# Designing an antibody Fv against bacterial ADP-ribosylation/crystallin J1

Target sequence: METITCYRPTGQKELDLVEASGFKKWPPRLPEQPIFYPVTNEQYAFELTQWNVTDFGKGYVTRFEVNKAFMARYPLKTVGAKGHTEWWIPAEDLDELNENIVGKIEVIGYVE

Starting Fv, numbered sequentially along each chain: VH: EVTLKESGPALVKPTQTLTLTCTFSGFSLSTYGVQVGWIRQPPGKALEWLANIHGNDQKYYNPSLKNRLTISKDTSKNQVVLTMTNMDPVDTATYYCARIDQRIISVWGQGTMVTVSS VL: DIQMTQSPSSLSASVGDRVTITCLASEDIDDYLAWYQQKPGKAPKLLIYAGSLLYSGVPSRFSGSGSGTDYTLTISSLQPEDFATYYCQQQYSDSWTFGGGTKVEIK

Computed backbone of the complex, before any changes:
Amino acid sequence: METITCYRPTGQKELDLVEASGFKKWPPRLPEQPIFYPVTNEQYAFELTQWNVTDFGKGYVTRFEVNKAFMARYPLKTVGAKGHTEWWIPAEDLDELNENIVGKIEVIGYVE
Amino acid sequence: EVTLKESGPALVKPTQTLTLTCTFSGFSLSTYGVQVGWIRQPPGKALEWLANIHGNDQKYYNPSLKNRLTISKDTSKNQVVLTMTNMDPVDTATYYCARIDQRIISVWGQGTMVTVSS
Amino acid sequence: DIQMTQSPSSLSASVGDRVTITCLASEDIDDYLAWYQQKPGKAPKLLIYAGSLLYSGVPSRFSGSGSGTDYTLTISSLQPEDFATYYCQQQYSDSWTFGGGTKVEIK
Repeated sequence: METITCYRPTGQKELDLVEASGFKKWPPRLPEQPIFYPVTNEQYAFELTQWNVTDFGKGYVTRFEVNKAFMARYPLKTVGAKGHTEWWIPAEDLDELNENIVGKIEVIGYVE
Repeated sequence: EVTLKESGPALVKPTQTLTLTCTFSGFSLSTYGVQVGWIRQPPGKALEWLANIHGNDQKYYNPSLKNRLTISKDTSKNQVVLTMTNMDPVDTATYYCARIDQRIISVWGQGTMVTVSS
Repeated sequence: DIQMTQSPSSLSASVGDRVTITCLASEDIDDYLAWYQQKPGKAPKLLIYAGSLLYSGVPSRFSGSGSGTDYTLTISSLQPEDFATYYCQQQYSDSWTFGGGTKVEIK
């Protein structure tokens, strides 16, 4: 089975829910956050984490593998600079994305 | 429930400085990935984006207005403040504050009308 | 700045009509486009984001389509509550811009 490596910057609250799932699932989206945004590379994930961290909080960078055939349904979007690429996964597809995660969601770093 | 409410003067004289406060509830700027921004709408005209502020104090301004705008926050009070200098009658508009989630303007305040006149 | 040219500026239609509103960006905005509905005296309300994705709670008669520079909002069967002004907005650049609006009126 072929996989593609995905990265996601996240906060403590979302990470706590990921941990509660055994590092297997991303939690459902809030109504005001209708898109789940995995990104294609570690450097972009760290840059986004740096941009999004509040004055007193931590941000985390995660890495996870997804079945390549599933991810092929979603075109890549470029956000500003070259190498700033991400997928736009609608909230209603997140349960299916979770079923296509291979292995566990890993925390690979943090920004404070 | 996420709500935002604008407050400030209804009438400002030309050359004066406008100060508007956005008070919001149901979220905090310490929420990861959230911004608060300001958009205005002159009567009968299109919407115009003014400025955003992030919880980490990063700020973004409309380039055509950047020399007149200052945005600031008080996270503990759930407030964002916009200051606009040297007001002119063309700045007469309804001013909205809004919650922004990764470039999506997800929730708008009800707006406050500001008239600039002698 | 990316200019958003919205057409028509106004239209008249009857309940049950199919309504189409277009938005043309001055450069490719890669589906970073939202549509808003605004009724008189009210704040705008998000309908469509990412060019074609329906925001939570928005009726399915609303749809967004297009790509690149050309985008369309469609109302498949106009209802009495849909008479309003509609705006597109690009979110591609760091300087967000809106279309000029389309007023949809009762015929």

All structures and outcomes here are computed predictions, not experimental measurements.

## CDR-H2 and the surrounding loops

How does binding shift, if at all, with VH S30->N + VL D31->V? It is predicted to shift downward. The substitutions enlarge a polar side chain in CDR-H1 and remove a negative charge from CDR-L1. Neither this mutant nor the starting design can be placed reliably on the target, so contacts cannot explain the drop.

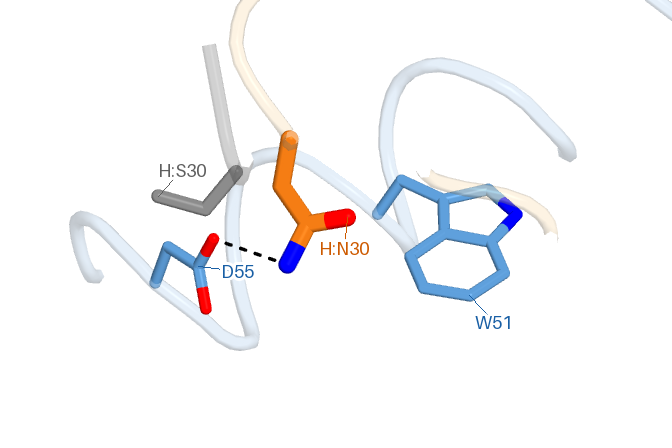
VH S30->N near target W51 and D55, with the old binder laid onto the new pose, the old side chain gray, the new one orange and target residues blue. Dashes in these pictures mark polar contacts in a single prediction; the description keeps to bonds found in a majority of the models.

What is the verdict on VH N56->D? Detrimental, by prediction. This CDR-H2 position keeps its size and gains a negative charge, but where that charge sits against the target is uncertain.

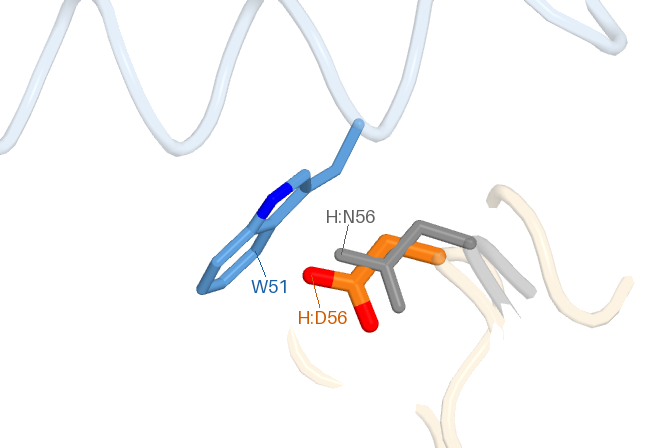
VH N56->D near target W51, with the old binder laid onto the new pose.

Would VH N56->D + VL Y32->F outcompete the current lead? No, it is expected to lose. The same aspartate now comes with the removal of a hydroxyl from CDR-L1, and there is still no dependable binding geometry to interpret. The starting design remains the current lead.

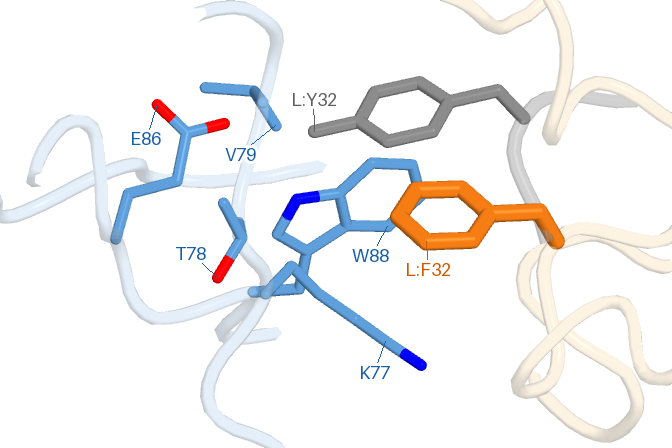
VL Y32->F near target K77, V79, E86 and W88.

Which way does VH H54->R move binding? Upward, in the prediction. A defined pose emerges, with VH R54 in CDR-H2 lying against target W51 and hydrogen bonding to target N52. Arginine probably suits this spot because its flat, charged tip can rest on an aromatic ring while donating hydrogen bonds. This mutant becomes the current lead.

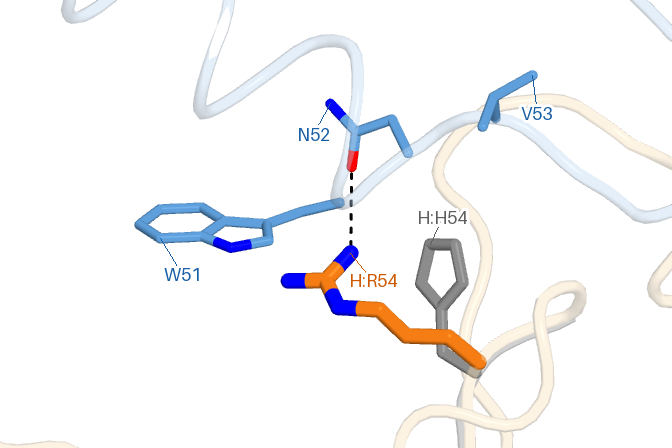
VH H54->R near target W51, N52 and V53.

What is the verdict on VH G55->S + VL A50->R? It is predicted to be strongly detrimental. In the current lead, VH G55 grazes target T54 and D55, and VL A50 in CDR-L2 sits against target W88. The mutant has no reliable pose. One or both sites may lack room for a larger residue.

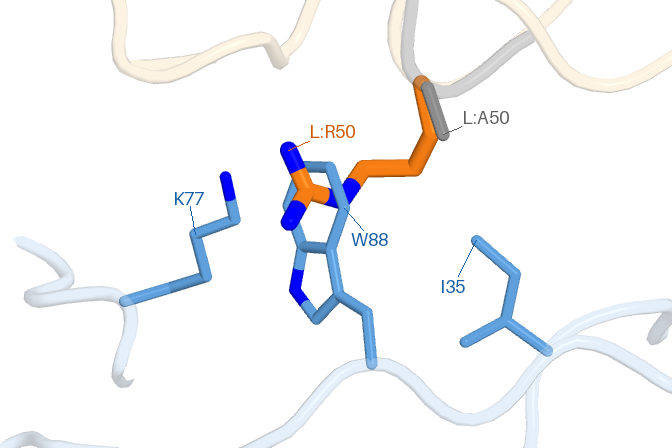
VL A50->R laid onto the earlier pose, near target I35, K77 and W88.

Would VH G55->R + VL D30->Y beat the current lead to the target? No, it is expected to lose badly. VL D30 in CDR-L1 holds target K77 through a salt bridge and a backbone hydrogen bond, whereas the mutant cannot be placed with confidence. Losing that charge could be responsible, as could adding bulk at VH G55.

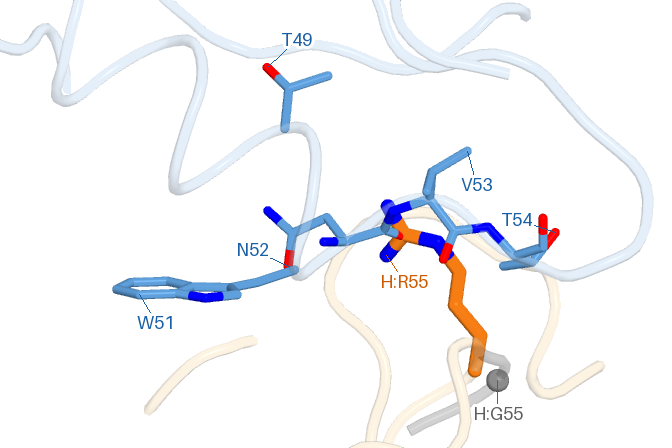
VH G55->R laid onto the earlier pose, near target W51, N52 and T54.

How does binding respond to VH R54->H + VH R103->G? Predicted binding falls sharply. The pair removes both the arginine beside target W51 and N52 and a CDR-H3 arginine that forms a salt bridge with target E86, and the pose becomes uncertain. Histidine has already fared worse at VH position 54, so the reversal probably contributes; the cost of the glycine alone is unknown.

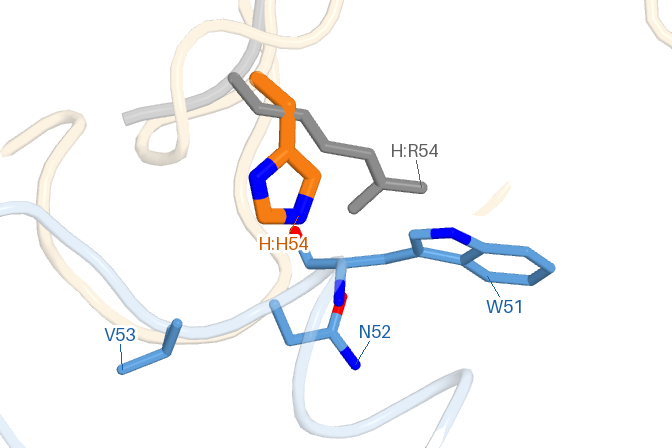
VH R54->H laid onto the earlier pose, near target W51, N52 and V53.

How should we judge VH N56->F + VL Y49->I? As strongly detrimental to predicted binding. VH N56 hydrogen bonds to the backbone of target Q50 and W51, while the framework residue VL Y49 covers target P34 and I35. No clear pose survives. Phenylalanine cannot make those hydrogen bonds and isoleucine lacks tyrosine's broad face, so either may be at fault.

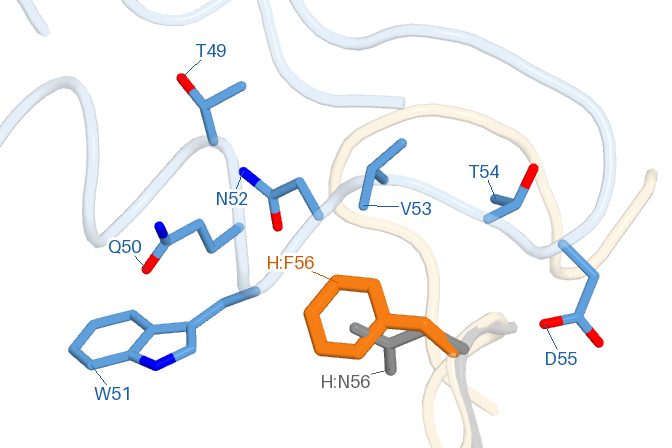
VH N56->F laid onto the earlier pose, near target Q50, W51 and N52.

## CDR-H3 and its VH neighbours

Would VH Q102->F outcompete the current lead? No, it is predicted to fall far behind. VH Q102 in CDR-H3 rests against target Y37. A second ring might seem a natural partner for that tyrosine, yet the mutant's placement is unreliable, suggesting that the site prefers a flexible side chain with a polar end.

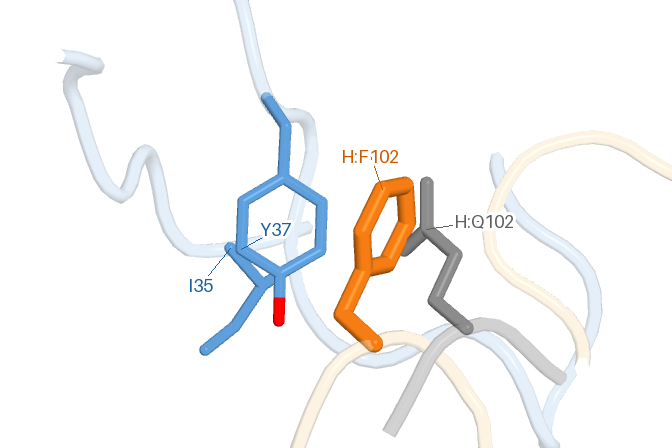
VH Q102->F near target I35 and Y37.

Does binding shift with VH N56->D + VH Q102->R? Yes, it is predicted to rise. VH R102 keeps the contact with target Y37, reaches target W51 and forms a salt bridge with target E86. VH D56 leans on target Q50, giving up the asparagine's hydrogen bonds.

The pose also moves. VH V2 meets target E32, VH Y32 leaves target T10 for target L48 and W51, and VH S30 loses its backbone hydrogen bond to target T54. Arginine plausibly suits the aromatic and acidic patch, and the aspartate alone hurts the starting design, but neither is tested separately in this background. Both pass into the current lead.

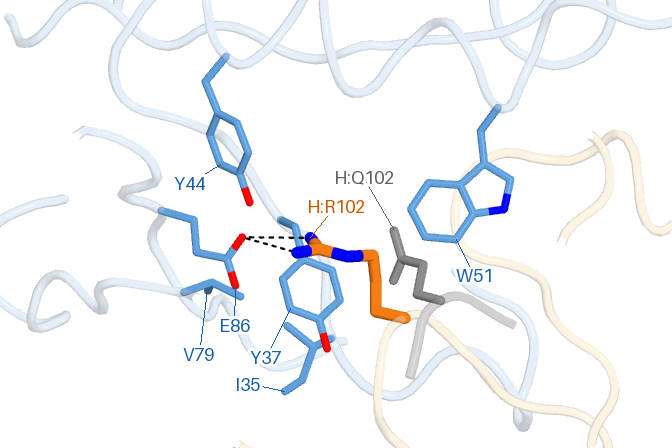
VH Q102->R near target Y37, W51 and E86.

What is the verdict on VH I100->A? Strongly detrimental, as modelled. Neither side chain makes a lasting target contact, but losses appear elsewhere: VH D101 leaves target P34, VL D31 leaves target W88, and VL D30 loses its salt bridge with target K77. The isoleucine may brace CDR-H3 and the adjoining VL loops from within.

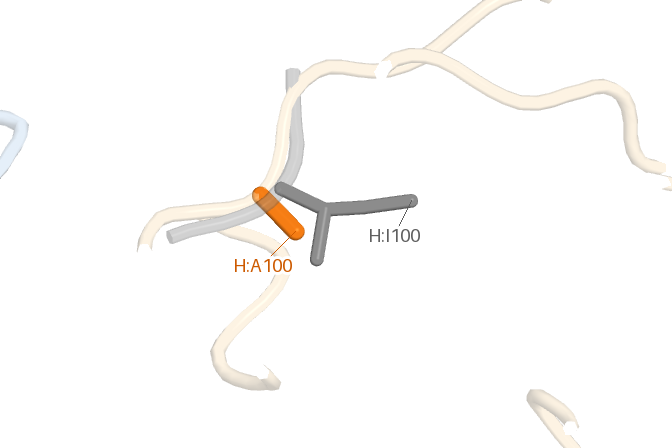
VH I100->A, with no target residue close enough to be drawn.

Could VH Y32->M + VH R99->S displace the current lead? No, it is expected to lose by a wide margin. VH Y32 in CDR-H1 nestles among target P9, L48 and W51 and makes a backbone hydrogen bond to target N52. VH R99 in CDR-H3 lies along target E32 and hydrogen bonds to its backbone. The mutant lacks a dependable pose, perhaps because two anchoring points change at once.

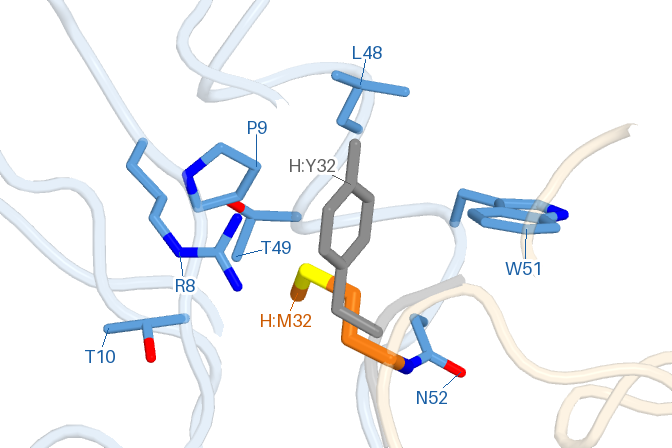
VH Y32->M near target P9, L48, W51 and N52.

## The VL loops and CDR-H2

What happens to binding with VL Y32->F + VL L53->R? It shifts upward in the prediction. VL F32 keeps target W88 and adds target V79, while VL R53 in CDR-L2 settles against target P90, which leucine only brushes. Elsewhere, VH D56 gains target W51 and VL D30 regains a backbone hydrogen bond to target K77. VH D101 and VH I104 lose target P34, and VL D31 loses target W88.

A closer fit to nonpolar surface may explain the gain, though neither substitution can take sole credit, and VL Y32->F also appears in an earlier losing pair. Both join the current lead.

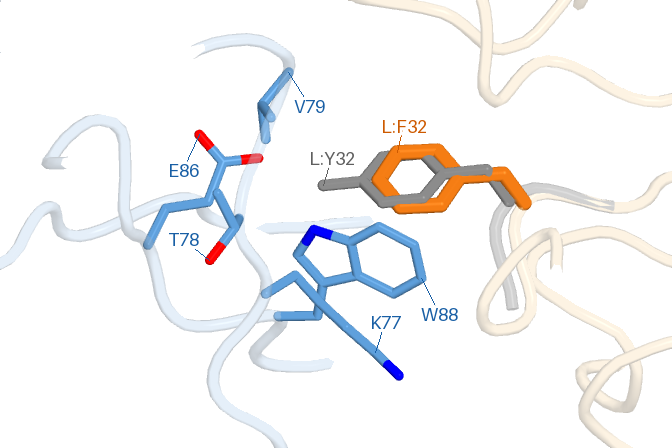
VL Y32->F near target K77, V79, E86 and W88.

What is the verdict on VH R54->F? It is predicted to be highly detrimental. In the current lead, VH R54 still lies against target W51, though without its hydrogen bond to target N52. Phenylalanine leaves the pose uncertain. Since histidine also fares worse, arginine's reach or charge seems to offer something a ring cannot.

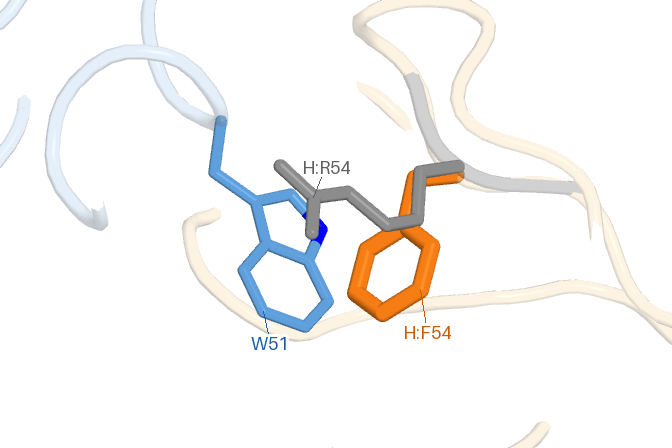
VH R54->F laid onto the earlier pose, near target W51.

Would VL D30->E outcompete the current lead? No, its predicted binding is far weaker. Glutamate keeps the backbone hydrogen bond to target K77 but loses the salt bridge, and VH D56 parts from target Q50. VH D101 and VH I104 regain target P34, and VH S106 hydrogen bonds to the backbone of target E32, without making up the difference. The extra methylene probably puts the charge out of position.

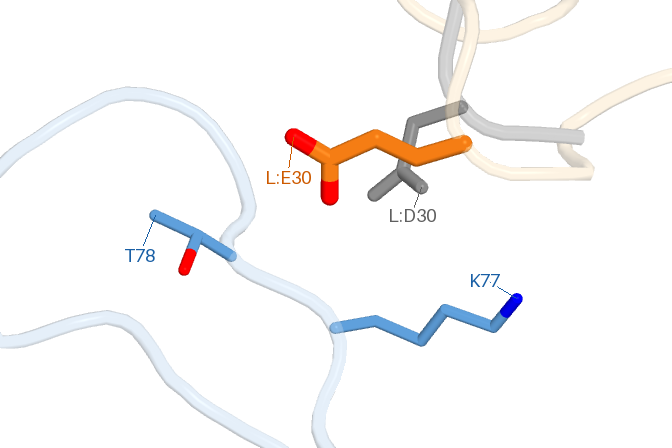
VL D30->E near target K77 and T78.

## The whole interface

The best design carries VH H54->R + VH N56->D + VH Q102->R + VL Y32->F + VL L53->R. It is predicted to bind far better than the start, with moderate confidence in the modelled interface.

Its sequence: VH: EVTLKESGPALVKPTQTLTLTCTFSGFSLSTYGVQVGWIRQPPGKALEWLANIRGDDQKYYNPSLKNRLTISKDTSKNQVVLTMTNMDPVDTATYYCARIDRRIISVWGQGTMVTVSS VL: DIQMTQSPSSLSASVGDRVTITCLASEDIDDFLAWYQQKPGKAPKLLIYAGSRLYSGVPSRFSGSGSGTDYTLTISSLQPEDFATYYCQQQYSDSWTFGGGTKVEIK

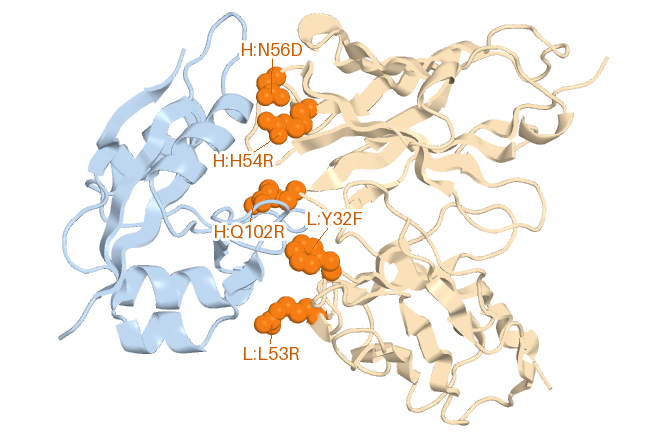
The final complex, with the target pale blue, the binder pale orange and side chains that differ from the start as orange spheres.

Around target W51, the predictions favor arginine at VH positions 54 and 102, the latter also reaching target Y37 and E86. They support keeping VH Y32 against target P9, L48 and W51, and VH R99 beside target E32. VH D56 is favored only in the company of VH R102.

In VL, they favor the short acid D30 for target K77, and F32 together with R53 for target V79, W88 and P90. Paired substitutions suggest, less firmly, keeping VL Y49 aromatic over target P34 and I35, and keeping VL A50 and VH G55 small.

The predictions argue against phenylalanine at VH position 54 or 102, against lengthening VL D30, and against trimming VH I100, whose bulk appears to matter even without a steady target contact.